# Editing a nanobody against a sugar isomerase domain-containing protein

The target was a sugar isomerase domain-containing protein from the Terrabacteria group.

Target sequence: MMLISQYFDAVEKLIREIREAESEKIVKVAEICADSVAEGGVLHIHDTGHMLNSELVHRAGGLALLTPFSFSLNVNNPNAYREKNPSSVDLTSETVTLALKRSNIKSGDVLFIGSVSGKSKNVVELAIQAREMGVTVVAITSLEYSSRLQSEHPTGKRLYEIADLTIDNHAPYGDAMLEVEGLDVKACPASGLAAACIMWAITAGIIERLLERGLVPTVYRSVNAPGGPEDVRSRQERYKELGY

Starting nanobody, numbered sequentially along the chain: QVQLVESGGGLVQAGGSLRLSCAASGNTSFFNFMGWYRQTPGSQRELVATILVTGSNFAGNTNYVDSVKGRFTISGDNAKNTVYLQMSSLKPEDTAVYYCNLAGNPYATNERFAYWGQGTQVTVSS

A model of the two together, with the target as the first chain:
Amino acid sequence: MMLISQYFDAVEKLIREIREAESEKIVKVAEICADSVAEGGVLHIHDTGHMLNSELVHRAGGLALLTPFSFSLNVNNPNAYREKNPSSVDLTSETVTLALKRSNIKSGDVLFIGSVSGKSKNVVELAIQAREMGVTVVAITSLEYSSRLQSEHPTGKRLYEIADLTIDNHAPYGDAMLEVEGLDVKACPASGLAAACIMWAITAGIIERLLERGLVPTVYRSVNAPGGPEDVRSRQERYKELGY
Amino acid sequence: QVQLVESGGGLVQAGGSLRLSCAASGNTSFFNFMGWYRQTPGSQRELVATILVTGSNFAGNTNYVDSVKGRFTISGDNAKNTVYLQMSSLKPEDTAVYYCNLAGNPYATNERFAYWGQGTQVTVSS
């Protein structure tokens, strides 16, 4: 069978598994998000490389109410004469605390955290601290992959063990879907496509829940259509005023 | 909406065994953990054992509190929508009300994201 055909078969299976196993959870997450937005909350997206802001944020057909959240600390201090400090101080907890303090994230908001492995210190620490501040944390991860990995966090826990809710993206162990004769690794990851599918399904549910409440959410049109830039600016102002 | 009904508790002599059952009805797909907790008067509920629930089966990882490792086993039966706690080598300190739970996070349970059973008493006499 051609690899292209095998890829499409794998994608169809992946989407079917998500629909069959996660639909009711997706509906519940959409309801939670709509409740939050109706009470003045904000929906935040933290992506570790597989739930891209460019897919979800500020695009035609997307909701104005989705907000990216990302942070990093970079220190560049090289010196050829001075030996690097061999003892490193782990500042993960402090970095996450500072990032949350500098953010627009508040109690009552929802934070989506996408990480196929869910094992990194940053991701787990963010989930812990966000929950402590009264944010509902929704994880998008692979339960098959993540549950077979060791956490890098001092608690020994992975993202799916900390979040309030976890949506399984059904990615296989190692993320890649295709076994290919002649390669010593699998190819074609599942996680990006699965995250897009899940998040757009949640978005559709949010729209439905808000409309049922008489709240018309702000959806962007294409900036490239005639009059597009002006229409996008008008919709941005609408969201700024209404919060939906 | 989920209902959890525990059964199998009772009085047993030290060194004996009991099997607790938790039958779930309603939509259990909302959360990924089922587990057993226990509580003595004047104390908070204590996690005993958890099982990761993925889709329609209890195929995931199990975890136990140190005091029951090697003595208790958590398992599930998808066909019956039921989780079990097989308790062996029971000690008087295992005496408690045992609760079944379905939750998003078993370690820091948020009541918004959890369902509880009514509890079943286990009494271990010396």
């Amino acid at each position: 069978m051609m690899l292209i055909s095998q890829y499409f078969d794998a994608v169809e299976k992946l989407i079917r598994e998500i629909r069959e196993a996660e639909s009711e959870k997706i509906v519940k997450v959409a309801e939670i998000c709509a409740d939050s937005v109706a009470e003045g909350g904000v929906l935040h997206i933290h992506d570790t490389g597989h739930m891209l802001n460019s897919e979800l944020v500020h695009r035609a057909g997307g909701l104005a109410l989705l907000t990216p959240f990302s942070f990093s600390l970079n220190v560049n201090n090289p010196n050829a004469y001075r030996e690097k400090n061999p003892s490193s101080v782990d500042l993960t907890s402090e970095t996450v605390t500072l990032a949350l303090k500098r953010s627009n994230i508040k109690s009552g908001d929802v934070l989506f955290i996408g990480s196929v492995s869910g094992k990194s210190k940053n991701v787990v620490e963010l989930a812990i601290q966000a929950r402590e501040m009264g944010v509902t944390v929704v994880a998008i991860t692979s339960l098959e992959y993540s549950s077979r990995l060791q956490s890098e966090h001092p608690t020994g826990k992975r993202l799916y063990e900390i979040a309030d809710l976890t949506i399984d993206n059904h990615a296989p162990y190692g993320d890649a879907m295709l076994e290919v004769e002649g390669l010593d690794v699998k190819a074609c990851p599942a996680s990006g496509l699965a995250a897009a599918c899940i998040m757009w399904a949640i978005t559709a549910g949010i729209i439905e829940r808000l409309l049922e409440r008489g709240l018309v959410p702000t959806v962007y049109r294409s900036v490239n259509a005639p009059g597009g830039p002006e229409d996008v600016r008008s919709r941005q102002e609408r969201y700024k005023e209404l919060g939906y | 909406q989920v209902q959890l009904v525990e059964s199998g508790g009772g009085l047993v002599q030290a060194g004996g065994s009991l099997r607790l059952s938790c039958a779930a009805s309603g939509n259990t797909s909302f959360f990924n953990f089922m587990g057993w907790y226990r509580q003595t008067p004047g104390s908070q509920r204590e996690l005993v054992a958890t099982i990761l629930v993925t889709g329609s089966n209890f195929a995931g990882n199990t975890n136990y509190v140190d005091s029951v490792k090697g003595r208790f086993t958590i398992s599930g039966d998808n066909a019956k929508n039921t989780v079990y706690l097989q308790m062996s080598s029971l000690k008087p300190e295992d005496t408690a009300v045992y609760y079944c739970n379905l939750a998003g996070n078993p370690y820091a349970t948020n009541e918004r994201f959890a369902y509880w059973g009514q509890g079943t008493q286990v009494t271990v006499s010396s």

All structures and binding effects here were model predictions, and experiments might show otherwise.

## Step 1: Phe30Ile, Asn57Arg, Asn105Ser, Ala108Ser

With these edits, predicted binding improved over the starting design, and the variant became the incumbent. In CDR3, Ser105 hydrogen-bonded to the target backbone at Glu161, whereas asparagine had bonded at Ile162. Position 108 lost its backbone bond to target Arg131, but the binder's Tyr107 gained a hydrogen bond to target Lys157. Ile30 in CDR1 kept phenylalanine's contacts with target Glu24 and Lys28, and Arg57 in CDR2 made no stable contact. No single edit could be credited.

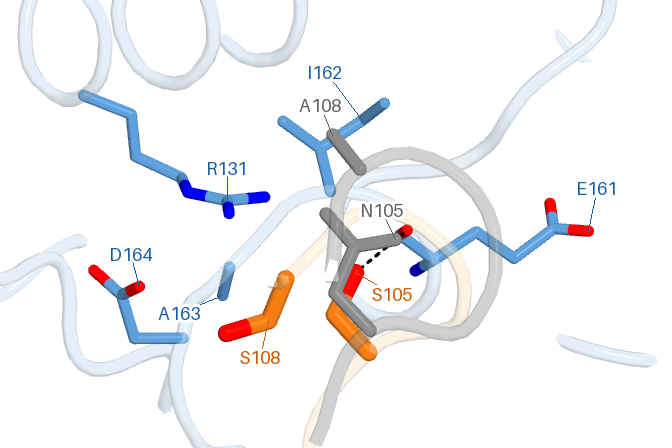
Asn105Ser and Ala108Ser near target Arg131, Glu161 and Ile162, with old side chains gray, new ones orange and target residues blue. In every panel, a dashed line is a polar contact in that particular model; the text counts only contacts that most of the models share.

## Step 2: Ser29Asp, Phe31Ser, Tyr107Ala

This combination was predicted to be detrimental to binding relative to the incumbent. In CDR1, Asp29 met target Glu24, while Ser31 gave up packing against target Lys28 and Leu165. Ala107 reached target Arg131 and Ile162 but lost the bond to Lys157. Removing two aromatic rings probably cost more than the new contacts returned.

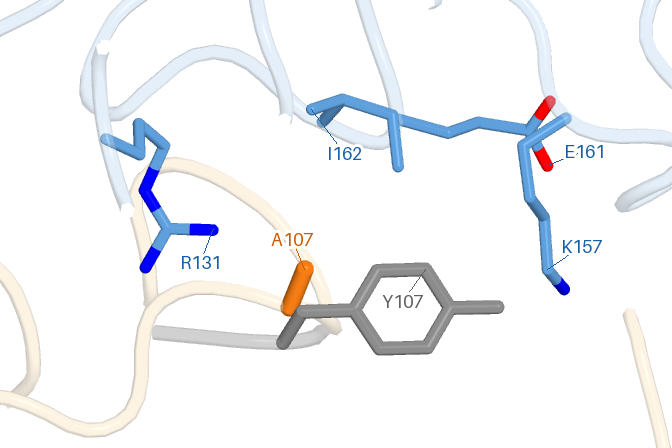
Tyr107Ala beside target Arg131, Lys157, Glu161 and Ile162.

## Step 3: Ile30Tyr, Phe31Trp, Pro106His, Thr109Gln

These edits yielded a binder expected to grip far less firmly than the incumbent. Tyr30 and Trp31 both lost contact with target Lys28, suggesting that the larger rings fitted poorly together. In CDR3, His106 still lay against target Glu161 and Gln109 stayed free, but the hydrogen bonds from binder Ser105 to target Glu161 and from binder Tyr107 to target Lys157 disappeared.

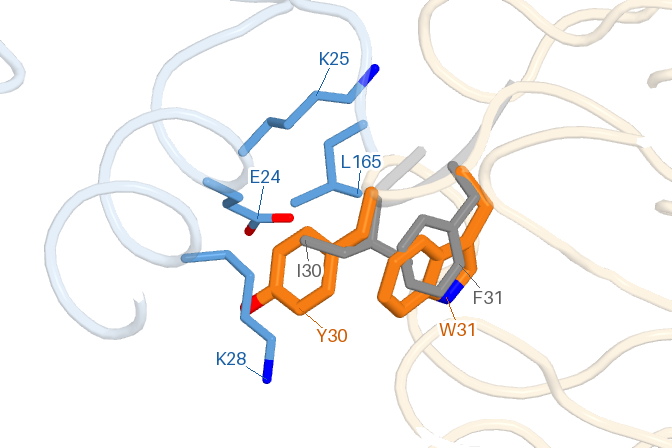
Ile30Tyr and Phe31Trp near target Glu24, Lys28 and Leu165.

## Step 4: Thr54Ile

Thr54Ile improved predicted binding over the incumbent and was carried forward. Both side chains at this CDR2 position rested on target Leu143, but isoleucine, which has no hydroxyl, probably matched that hydrophobic partner better. Elsewhere, binder Ser105 gained a hydrogen bond to target Arg131, and binder Arg112 settled against target Ile32.

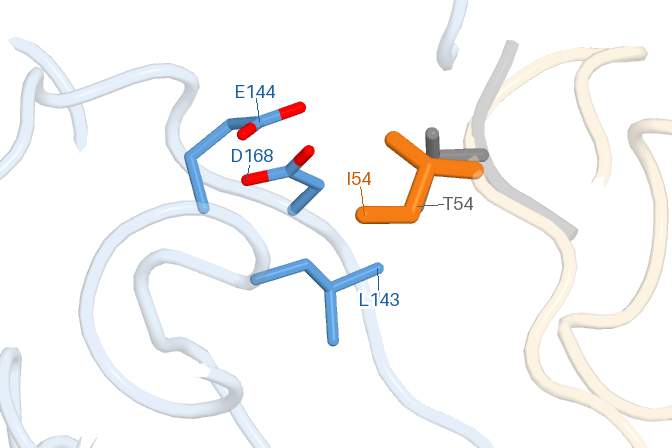
Thr54Ile beside target Leu143, Glu144 and Asp168.

## Step 5: Ile54Ser, Ser105Leu, Arg112Phe

Relative to the incumbent, this set was computed to be highly detrimental. The variant could not be placed reliably on the target, so its contacts were unknown. Plausible costs included the hydrophobic contact at position 54, the hydroxyl at 105 and, also in CDR3, Arg112's salt bridge to target Asp35.

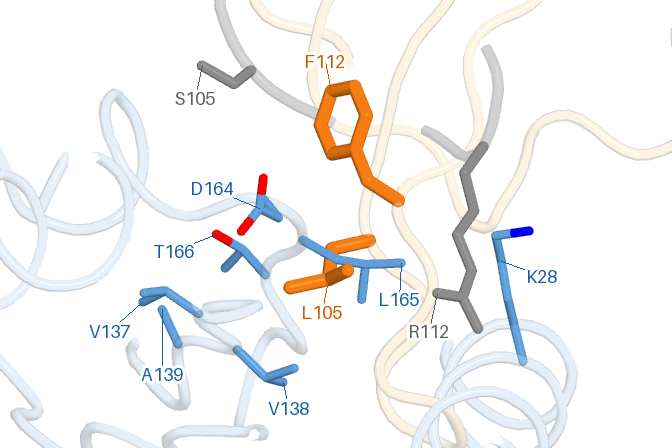
Ser105Leu and Arg112Phe, superimposed on the earlier pose, near target Lys28, Asp164 and Leu165.

## Step 6: Phe31Tyr, Val53Ile, Gly55Ser

The resulting binder was predicted to grip more firmly than the incumbent and replaced it. Tyr31 preserved the aromatic packing against target Lys28 and Leu165. In CDR2, two previously unengaged positions now grazed the target, Ile53 at Leu143 and Ser55 at Ala21 and His170. Target Arg131 bonded to the backbone of binder Tyr107 instead of to Ser105. These modest changes did not single out a responsible edit.

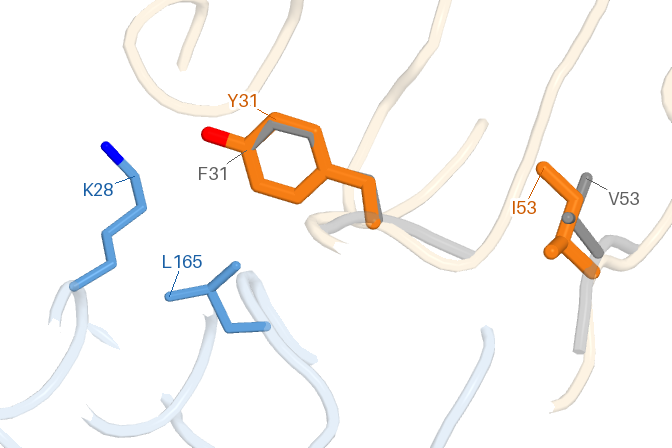
Phe31Tyr and Val53Ile, with target Lys28 and Leu165.

## Step 7: Ile53Tyr

Ile53Tyr greatly weakened predicted binding relative to the incumbent. Tyrosine lost isoleucine's glancing contact with target Leu143, and binder Tyr107 lost its backbone bond to target Arg131. The ring may have disturbed CDR2, but the contacts did not explain so large a decline.

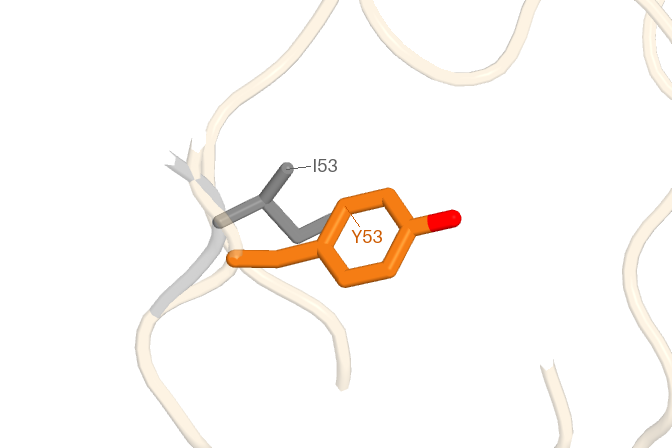
Ile53Tyr, with no target residue near enough to draw.

## Step 8: Gly104Phe

Gly104Phe was expected to harm binding compared with the incumbent. This CDR3 glycine had only skimmed the target, whereas phenylalanine packed against target Lys28 and Leu165. Binder Ile30 and Tyr31 both lost their hold on that lysine, so the new ring apparently competed for an occupied surface.

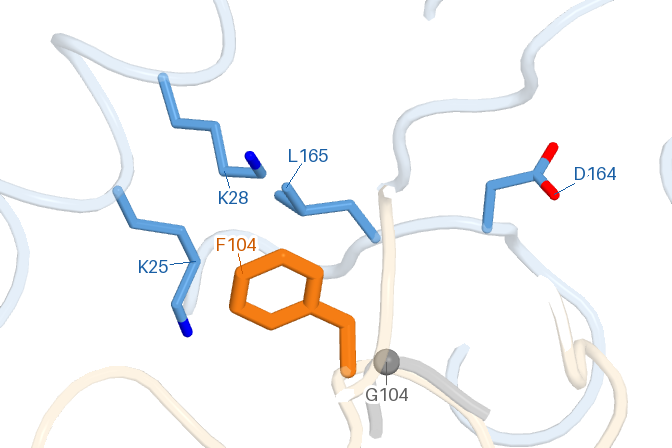
Gly104Phe near target Lys28, Asp164 and Leu165.

## Step 9: Met34Ala, Ser56Gly, Arg112Asn

This variant was modelled to grip about as firmly as the incumbent, which was retained. Positions 34 in CDR1 and 56 in CDR2 had no lasting target contact before or after, while Asn112 packed against target Ile32, which arginine now only brushed. New hydrogen bonds to the target backbone may have offset the loss of binder Tyr31's packing and of binder Asn32's bond to target Lys25.

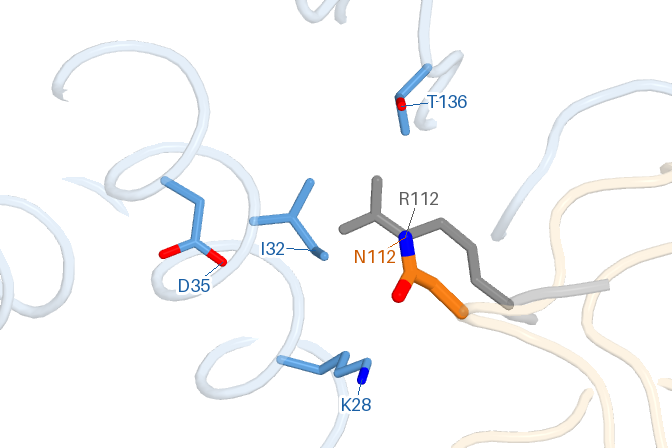
Arg112Asn beside target Lys28, Ile32, Asp35 and Thr136.

## Step 10: Gly104Arg, Tyr107Asn, Ser108Thr, Arg112Thr

With these CDR3 edits, predicted binding fell far below the incumbent's. The binder shifted on the target, and Arg104 formed a salt bridge with target Glu24. Asn107 bonded to the target backbone but lost Lys157, Thr108 lost serine's hydrogen bond to target Asp164, and Thr112 was unengaged. The new polar contacts seemingly could not repay the rearrangement.

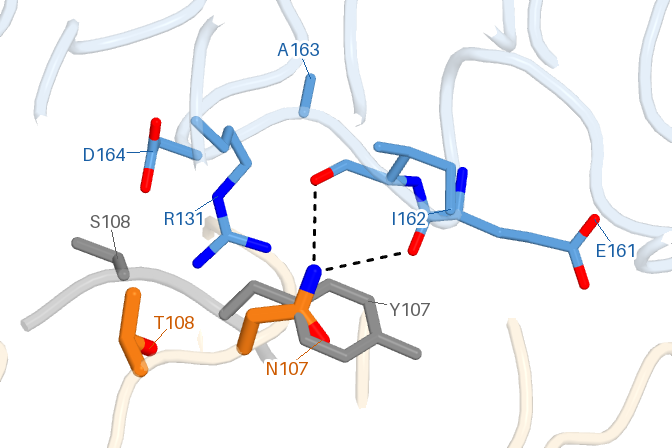
Tyr107Asn and Ser108Thr near target Arg131, Glu161 and Asp164, with the old binder superimposed on the new pose.

## Step 11: Ser56Gly

Ser56Gly alone was predicted to be roughly neutral relative to the incumbent and was not kept. Neither residue engaged the target consistently. Binder Arg112 gained a salt bridge to target Asp35, perhaps balancing lost CDR1 packing against target Glu24 and Lys28.

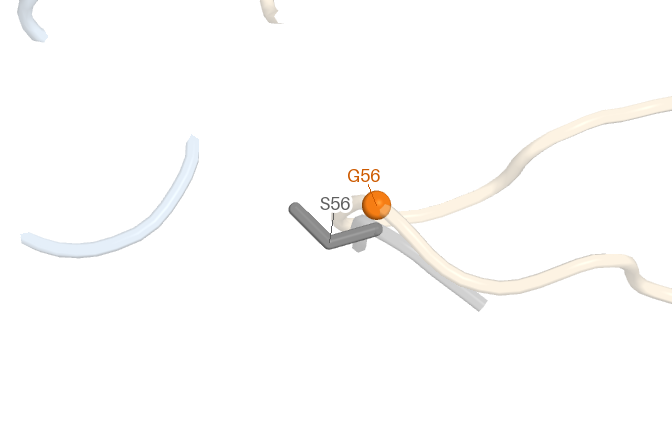
Ser56Gly, with no target residue within drawing distance.

## Step 12: Ser29Ile, Asn32Leu, Ser55Lys

These edits gave a much looser predicted grip than the incumbent's. Ile29 packed against target Glu24 and Lys55 against target His170. In CDR1, Leu32 spread onto target Tyr160 and Thr166 but could not reproduce asparagine's hydrogen bond to target Lys25. That loss, together with the loss of binder Tyr31's packing, may have outweighed the added contacts.

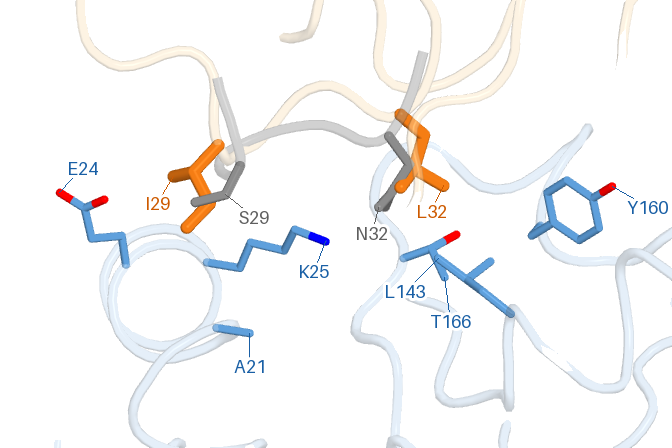
Asn32Leu and Ser29Ile near target Glu24, Lys25, Leu143 and Tyr160.

## Step 13: Asn32Trp, Gly104Asp, Ser108Glu

Against the incumbent, this combination was computed to be severely detrimental. No dependable binding arrangement emerged. Tryptophan may have been too bulky for asparagine's site, and both new carboxylates replaced residues near target Asp164, where repulsion was plausible.

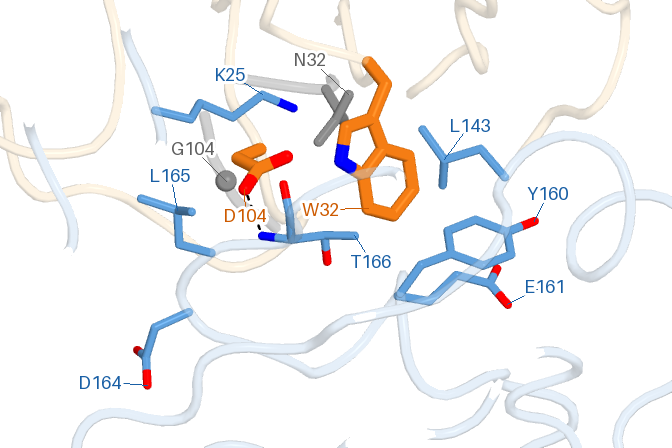
Asn32Trp and Gly104Asp, with target Lys25, Leu143, Tyr160 and Asp164.

## Step 14: Asn32Asp, Ser105Val, Tyr107Pro

These edits weakened predicted binding relative to the incumbent. Asp32 formed a salt bridge with target Lys25 but left Leu143. Val105 traded a hydrogen bond for packing along target Glu161 to Ala163, and Pro107 kept only a faint contact with target Lys157. The lost CDR3 hydrogen bonds were a likely cost.

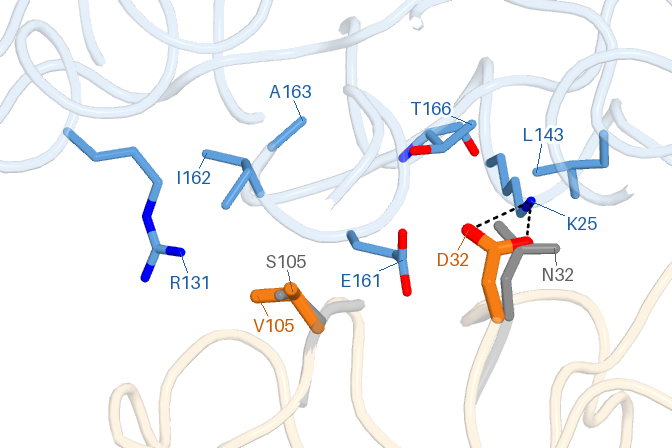
Ser105Val and Asn32Asp near target Lys25, Leu143, Glu161 and Ile162.

## Step 15: Ser29His, Tyr31Arg, Phe33Trp, Arg112Tyr

The edited binder was expected to hold the target far less firmly than the incumbent. Arg31 placed a positive charge beside target Lys28, probably replacing favorable packing with repulsion. Trp33 in CDR1 kept phenylalanine's contacts with target Tyr160 and Glu161, His29 met target Ala21, and Tyr112 bonded to target Asp35. However, binder Ser105 and Tyr107 each lost a hydrogen bond.

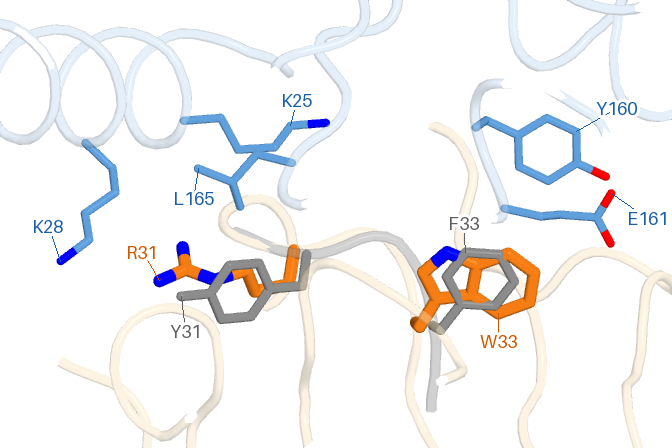
Tyr31Arg and Phe33Trp near target Lys28, Tyr160, Glu161 and Leu165.

## The final design and what the predictions favored

The best design came from step 6 and was predicted to bind far better than the start, with a confidently modelled interface. It carried Phe30Ile, Phe31Tyr, Val53Ile, Thr54Ile, Gly55Ser, Asn57Arg, Asn105Ser and Ala108Ser.

Final sequence: QVQLVESGGGLVQAGGSLRLSCAASGNTSIYNFMGWYRQTPGSQRELVATILIISSRFAGNTNYVDSVKGRFTISGDNAKNTVYLQMSSLKPEDTAVYYCNLAGSPYSTNERFAYWGQGTQVTVSS

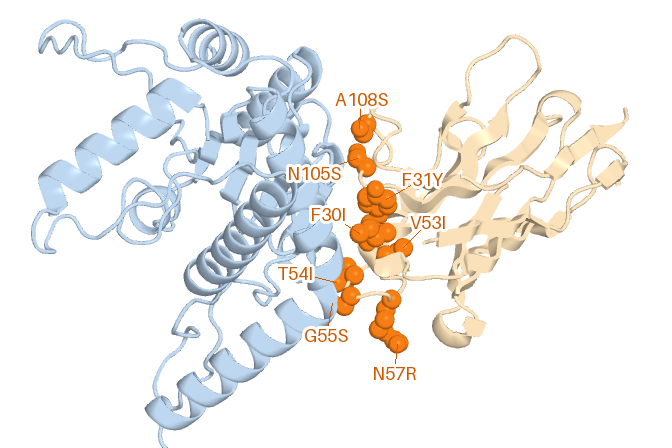
The final complex, with the target pale blue, the binder pale orange and side chains that differ from the start as orange spheres.

The predictions favored hydrophobic packing of well-matched size: binder Ile30 and a phenylalanine or tyrosine at 31 around target Lys28, binder Phe33 and Leu52 on target Tyr160, and binder Phe113 across target Ile32 and Leu165. Isoleucine at 54, against target Leu143, was the only gain isolated to one edit.

They also favored polar side chains at the hydrogen-bonding positions. Binder Asn27, Asn32, Tyr107 and Ser108 paired with target Glu24, Lys25, Lys157 and Asp164, respectively, while binder Asn61 and Ser105 bonded to the target backbone.

Single edits argued against tyrosine at binder position 53 and phenylalanine at 104. Combined edits argued, less conclusively, against a positive charge at 31, hydrophobic replacements at 32 or 105, and removal of Tyr107. New contacts generally did not help when they displaced the CDR1 packing around target Lys28.